Client: My target has a distinctive aspartate, exposed on a loop right after a lysine. It is a YlmC/YmxH family sporulation protein from Alkalibaculum, and my binder is a nanobody.

Target: MRFGELRDREIINIETGEKLGTFGNCELDIDISTGQIISIIVIEGAGSFFSFLGKQEESKTVIPWENIKKIGKDTIMVCI

Starting nanobody: EVQLVESGGGLVQAGGSLRLSCVASGIISDDNILAWYRQPPGNERDWVATIYREDEVDADSVKGRFTVSRDNAKNTLYLQMNSLEPEDTATYYCWDKNRKIWGQGTLVTVSS

Folding the sequences together gives this model.
């Protein structure tokens, strides 16, 4: 599976029921020396029209890779 | 107000199967995050499985033996329990994470 295939999947915190965003709007924190993925960084407000104009603060939610419970067909289910 | 009602519990021999139902008095849609929990006698309530849309995740203790599913037309959540063990004995509860409501529970007893 390639990461681009996950672009539209919705990230869900199964502990709270909160919908955190889509994978396509996230960044990955990668340890370049090992190639391991450290975390998913969910950036709220990134790529929006208002962010483009500088009118909205971006916020970041860091999801350690080990907190992923399942990568499903439509979702990425995390526990944070 | 929406209520959740579990049914299908009972006494079953080890290695047997049961199917639990949880019927909601209101609409259950694909946007609802629904879960099963269980409370063994004298213990705290433990998470069993969660379903959202077509994706589900199970606790390690039940992985491969239990299957959660839903029928939105019937406003019903299901738990198919196979290969039951005595340690599966508990009161089983459904939980709607969006509405933050619990059902009243249905008792499952697995005899050796």
């Amino acid at each position: 599976m390639r990461f681009g295939e996950l672009r539209d999947r919705e990230i869900i915190n199964i502990e709270t029921g909160e919908k955190l965003g889509t994978f396509g709007n996230c960044e990955l924190d990668i340890d370049i020396s090992t190639g391991q993925i450290i975390s998913i960084i969910v950036i709220e407000g990134a790529g929006s029209f208002f962010s483009f104009l500088g009118k909205q603060e971006e916020s970041k939610t860091v999801i350690p890779w080990e907190n992923i419970k399942k990568i499903g067909k439509d979702t990425i289910m995390v526990c944070i | 107000e929406v209520q959740l009602v579990e049914s299908g519990g009972g006494l079953v021999q080890a290695g047997g199967s049961l199917r639990l139902s949880c019927v909601a008095s209101g609409i259950i849609s694909d946007d609802n995050i629904l879960a099963w929990y269980r409370q063994p006698p004298g213990n705290e309530r433990d998470w069993v499985a969660t379903i959202y849309r077509e994706d589900e995740v199970d606790a390690d203790s039940v992985k491969g033996r239990f299957t959660v599913s839903r029928d939105n037309a019937k406003n019903t959540l299901y738990l198919q329990m196979n290969s039951l063990e005595p340690e599966d004995t508990a009161t089983y509860y459904c939980w709607d994470k969006n509405r933050k409501i619990w059902g009243q529970g249905t008792l499952v007893t697995v005899s050796s």

Consultant: That is target Asp74. The site spans target residues 10–19 and 69–77; other positions I mention are the binder's, numbered sequentially rather than by an antibody scheme. All structures and binding effects here are computed, not measured. Each design is compared with the best so far, the template.

Client: What does p.Asp55Tyr do in CDR2?

Consultant: It is expected to reduce affinity. Despite the like charge of target Asp74, Asp55 hydrogen-bonds to the backbone of Lys73, Asp74 and Thr75, and to the Thr75 side chain. Tyrosine probably cannot fit this niche, and no reliable binding mode emerges.

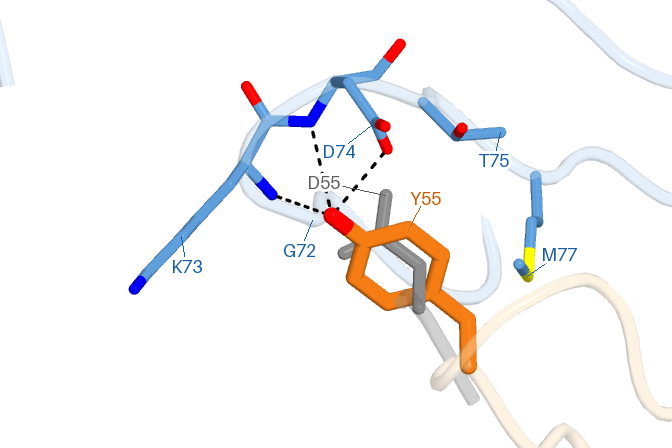
Mutation p.Asp55Tyr beside target Gly72 to Thr75, with the old side chain gray, the new orange and the target blue. The close-ups each come from a single predicted structure, whose polar contacts are dashed; the text goes by what most predictions agree on, which may be fewer bonds.

Client: And p.Asp55Asn with p.Val57Arg?

Consultant: Predicted affinity decreases, and the binder's placement becomes uncertain. Asparagine loses the charge suited to backbone NH groups, while arginine brings positive charge to where Val57 meets target Lys69, Lys70 and Met77. Either could be responsible.

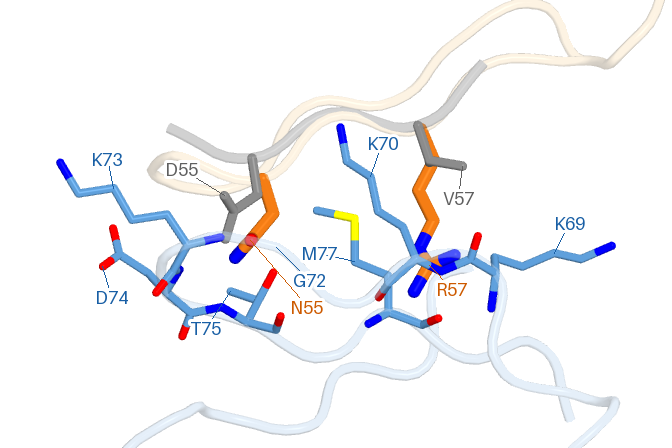
Mutations p.Asp55Asn and p.Val57Arg, overlaid on the earlier pose, near target Lys69, Lys70 and Asp74.

Client: How about p.Glu54Gln with p.Val57Ile?

Consultant: This design is predicted to bind more tightly and becomes the template. Glu54 pairs with target Lys73 but lies near the negative Asp74; neutral glutamine gives up the salt bridge and hydrogen-bonds to Asp74. Isoleucine keeps valine's contacts and also reaches target Ile14. Both plausibly help.

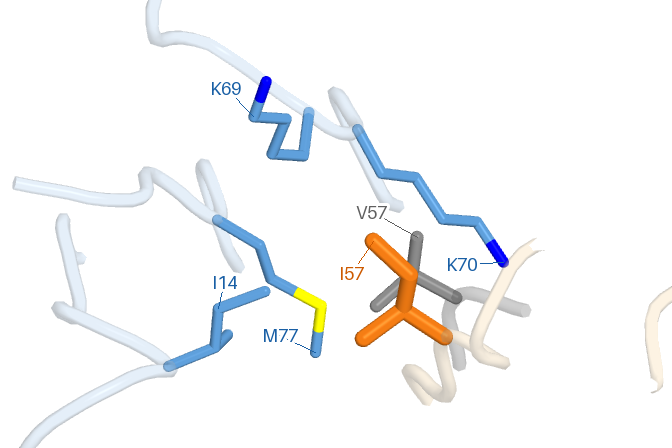
Mutation p.Val57Ile among target Ile14, Lys69, Lys70 and Met77.

Client: What about p.Tyr52Gly with p.Asp55Asn?

Consultant: Predicted affinity decreases sharply, with no dependable pose. In the template, CDR2's Tyr52 hydrogen-bonds to target Glu10 and rests against Ile12, Lys19 and Thr75. Glycine removes that whole side chain, though the change at 55 may share the blame.

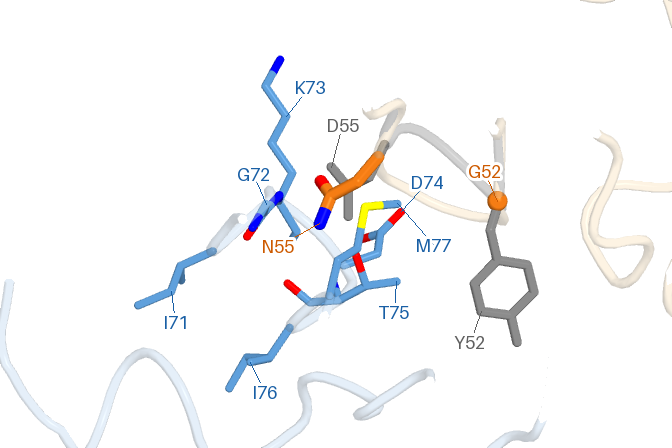
Mutations p.Tyr52Gly and p.Asp55Asn, overlaid on the earlier pose, beside target Ile71 to Met77.

Client: Take p.Tyr52Leu with p.Lys97Tyr.

Consultant: The calculation disfavors it. Leucine still touches target Ile12 and Thr75 but loses Glu10 and Lys19. In CDR3, Tyr97 keeps lysine's hydrogen bond to the target Ile14 backbone and adds contact with Thr16, so position 52 seems the likelier cause.

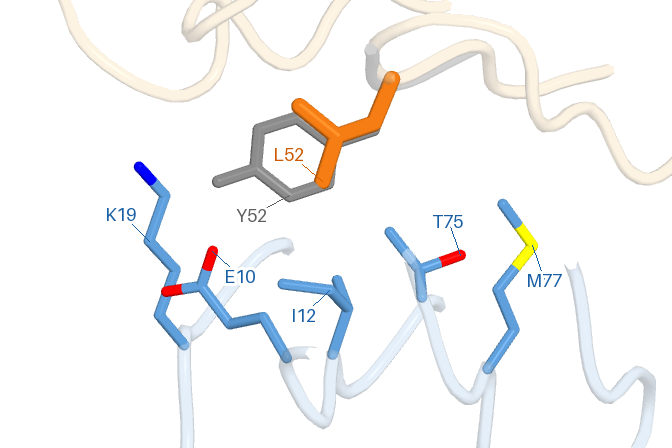
Mutation p.Tyr52Leu near target Glu10, Ile12, Lys19 and Thr75.

Client: And p.Glu56Met?

Consultant: Predicted affinity is essentially unchanged, so the template stays. Position 56 hydrogen-bonds to target Lys70 through its own backbone, which methionine does equally well.

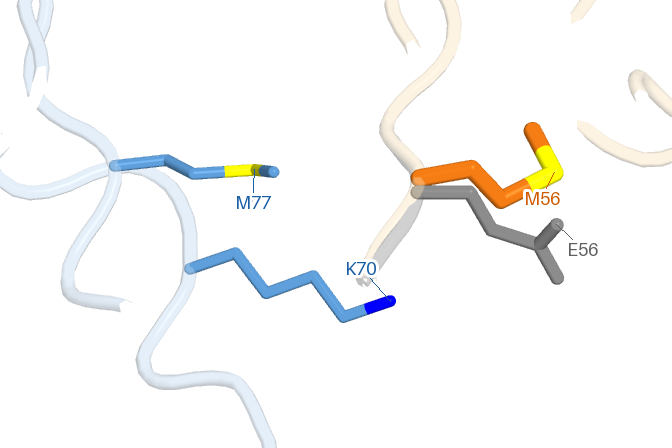
Mutation p.Glu56Met near target Lys70 and Met77.

Client: How does p.Gln54Arg with p.Asp55Val fare?

Consultant: It is expected to reduce affinity greatly. No trustworthy complex emerges. Valine's side chain cannot hydrogen-bond to the target loop, and arginine replaces the glutamine that engages Asp74.

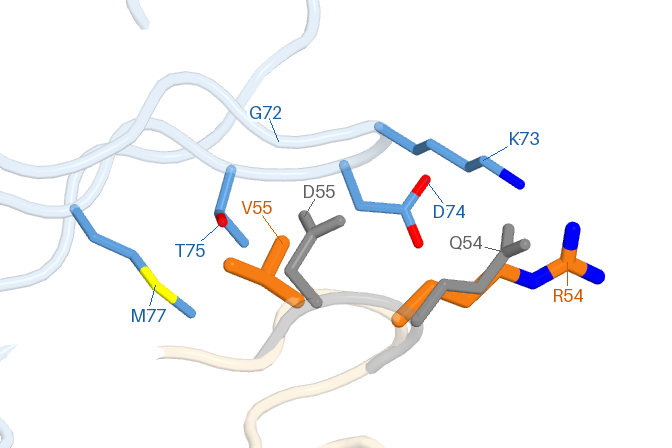
Mutations p.Gln54Arg and p.Asp55Val, overlaid on the earlier pose, beside target Gly72 to Thr75.

Client: What of p.Arg53Lys with p.Asn98Asp?

Consultant: The calculation favors this pair, making it the template. Lys53 in CDR2 keeps arginine's salt bridge to target Glu10 and its contact with Asp74. Asp98 in CDR3, like asparagine, only grazes target Lys19, though their opposite charges may help. Framework Tyr37 gains a hydrogen bond to the target Glu15 backbone. Neither mutation can be credited alone.

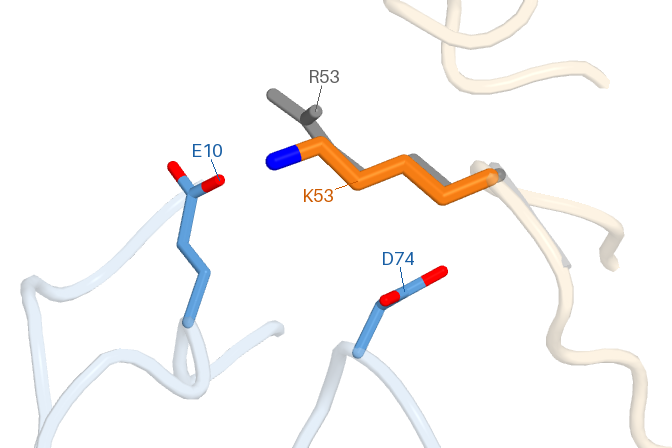
Mutation p.Arg53Lys near target Glu10 and Asp74.

Client: And p.Asp55Gly?

Consultant: This design is predicted to bind far more weakly, without a credible pose. Glycine adds no bulk, so the likely cause is losing the carboxylate's hydrogen bonds to the target loop, perhaps along with a floppier CDR2.

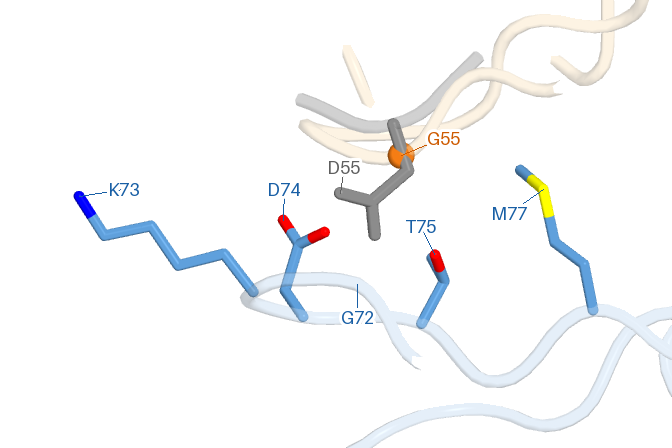
Mutation p.Asp55Gly beside target Gly72 to Thr75 and Met77.

Client: What does p.Lys97Met do?

Consultant: It is expected to enhance affinity, and is carried forward. Lysine here touches only target Gly17; methionine also lies against Thr16. An uncharged chain probably settles more easily on this loop, although Tyr37 loses its new hydrogen bond.

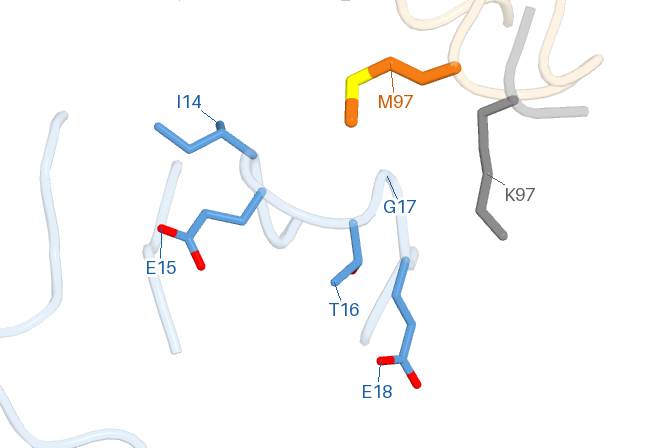
Mutation p.Lys97Met beside target Ile14 to Glu18.

Client: Consider p.Gln54Arg with p.Asp55Arg.

Consultant: Predicted affinity drops steeply, and the docking becomes unreliable. Target Asp74 might seem to invite positive charge, but Lys73 adjoins it, and arginine cannot accept the hydrogen bonds that Asp55 presumably does.

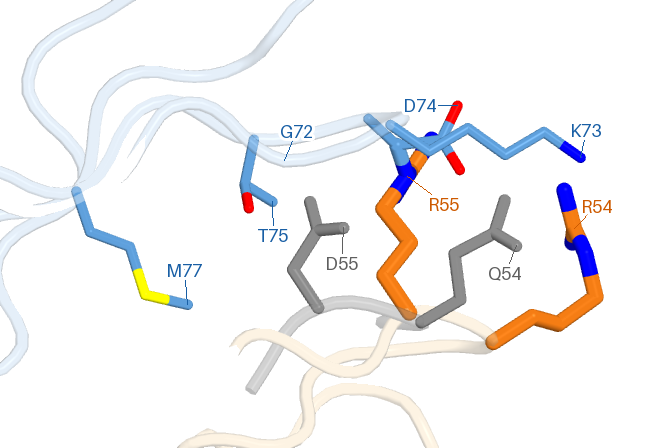
Mutations p.Gln54Arg and p.Asp55Arg beside target Gly72 to Thr75.

Client: And p.Asp55Ser with p.Ile57Met?

Consultant: Weaker binding is predicted. Serine keeps the bonds to the target loop's backbone, but trades the bond to the Thr75 side chain for bonds to Asp74, which Gln54 partly releases. Met57 loses target Met77. A small polar residue at 55 apparently preserves the pose, but either mutation may carry the cost.

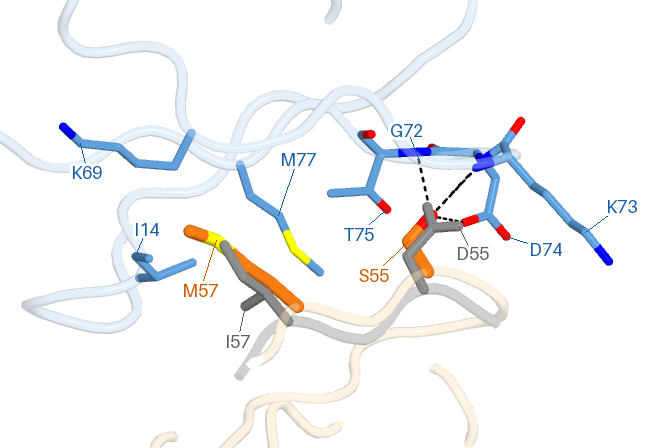
Mutations p.Asp55Ser and p.Ile57Met near target Ile14, Asp74, Thr75 and Met77.

Client: How about p.Tyr52Lys with p.Asp55Lys?

Consultant: The calculation strongly disfavors it. Lys52 merely touches target Asp74, and Lys55 only Lys73. Both original sets of hydrogen bonds vanish, the binder shifts, and Lys53 loses its salt bridge to target Glu10.

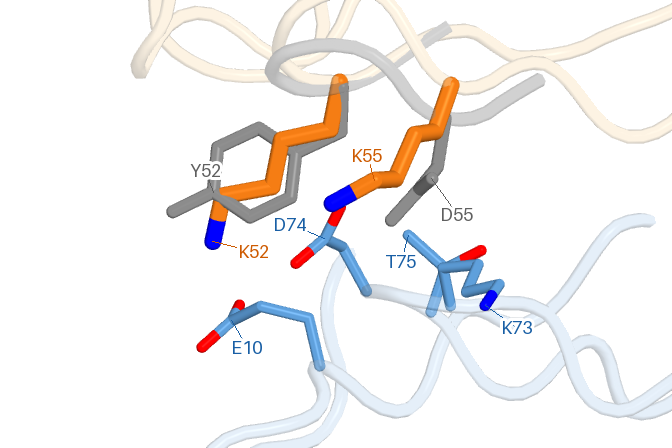
Mutations p.Tyr52Lys and p.Asp55Lys, with the old binder overlaid on the new pose, near target Glu10, Lys73 and Asp74.

Client: What about p.Tyr52Asn with p.Lys100Gly?

Consultant: Predicted affinity decreases. Asparagine hydrogen-bonds to target Glu10, Thr75 and the Asp74 backbone, yet loses the ring's packing. The binder shifts, and CDR1 loses contacts with target Gly17 and Lys19. Lys100 in CDR3 only brushes target Thr16 and glycine makes no lasting contact, so the missing ring is the likelier explanation.

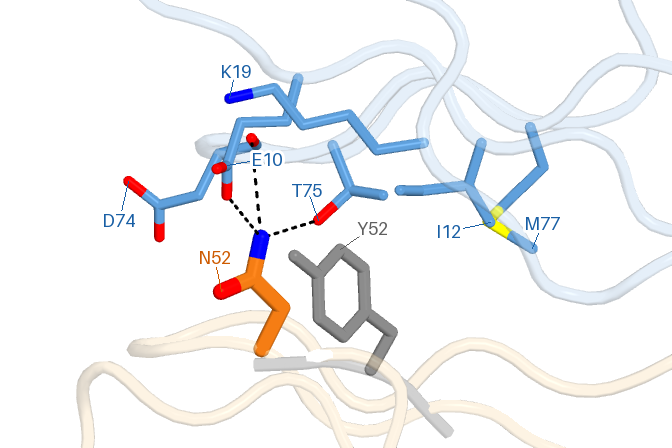
Mutation p.Tyr52Asn near target Glu10, Ile12, Asp74 and Thr75.

Client: And p.Ile33Ala with p.Glu56Ser?

Consultant: This design is predicted to bind more tightly and becomes the template. In CDR1, alanine largely gives up isoleucine's packing against target Ile12, Gly17 and Lys19, while Ser56 keeps the backbone bond to Lys70. Framework Tyr37 and Trp47 gain hydrogen bonds to the backbone of target Glu15 and Ile14, respectively. Less bulk may let the framework approach, but the mutations' effects are not separated.

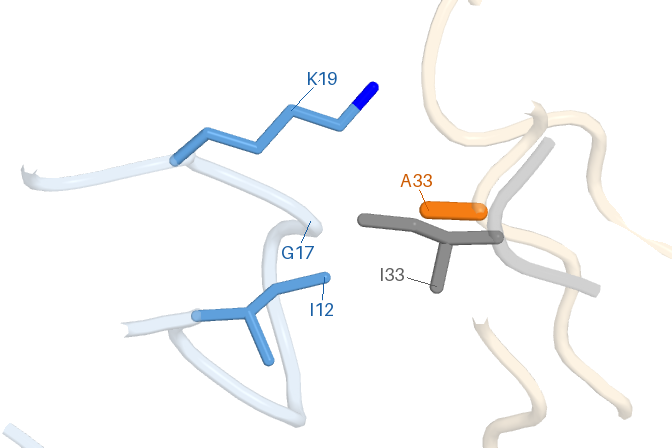
Mutation p.Ile33Ala near target Ile12, Gly17 and Lys19.

Client: What does p.Asp58Glu do?

Consultant: Predicted affinity holds steady, and the template is retained. Neither acid at this CDR2 position makes lasting contact with the target.

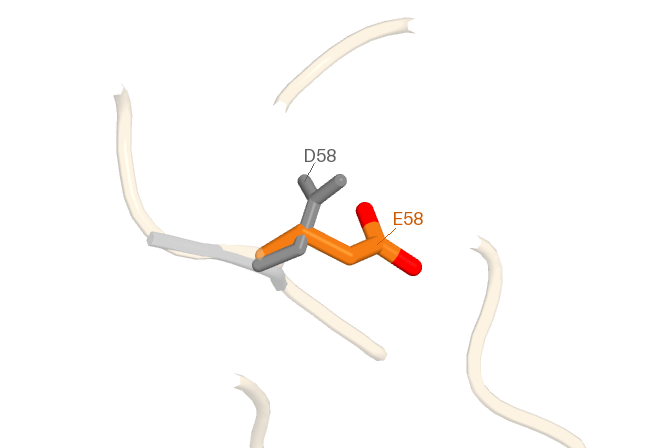
Mutation p.Asp58Glu, with no target residue close enough to draw.

Client: Which design is best overall?

Consultant: The one carrying p.Ile33Ala, p.Arg53Lys, p.Glu54Gln, p.Glu56Ser, p.Val57Ile, p.Lys97Met and p.Asn98Asp. It is predicted to bind far more tightly than the start, with moderate confidence in the interface, where Asp98 now forms a salt bridge with target Lys19.

Final nanobody: EVQLVESGGGLVQAGGSLRLSCVASGIISDDNALAWYRQPPGNERDWVATIYKQDSIDADSVKGRFTVSRDNAKNTLYLQMNSLEPEDTATYYCWDMDRKIWGQGTLVTVSS

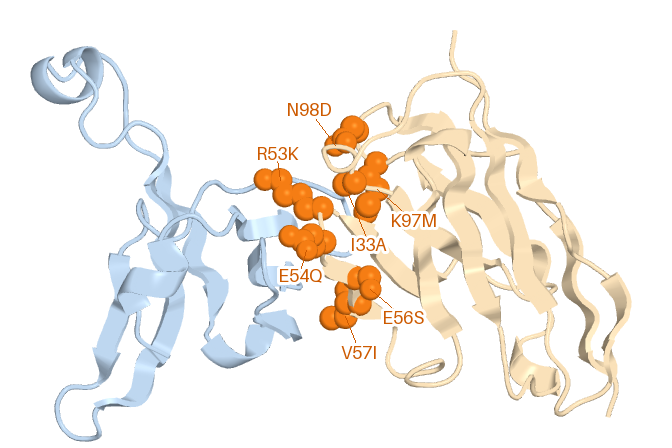
The final complex, target pale blue and binder pale orange, with changed side chains as orange spheres.

Client: So what does this target want?

Consultant: The predictions favor two CDR2 anchors: aspartate at 55, bonding to the target's Lys73–Thr75 loop, and tyrosine at 52, combining ring packing with a bond to target Glu10. Every design replacing either is disfavored, although 52 never changes alone.

Around them, the favored designs have a positive residue at 53 for target Glu10, a neutral amide at 54 for Asp74, isoleucine at 57 for Ile14 and Met77, methionine at 97 for Thr16 and Gly17, and an acid at 98 for Lys19. A small residue at 33 accompanies framework bonds to the target backbone. Of these, only methionine is supported in isolation. Positions 56 and 58 appear tolerant. Avoid losing the ring at 52, and avoid bulk, positive charge or a missing side chain at 55, however tempting the nearby Asp74 makes a charge swap.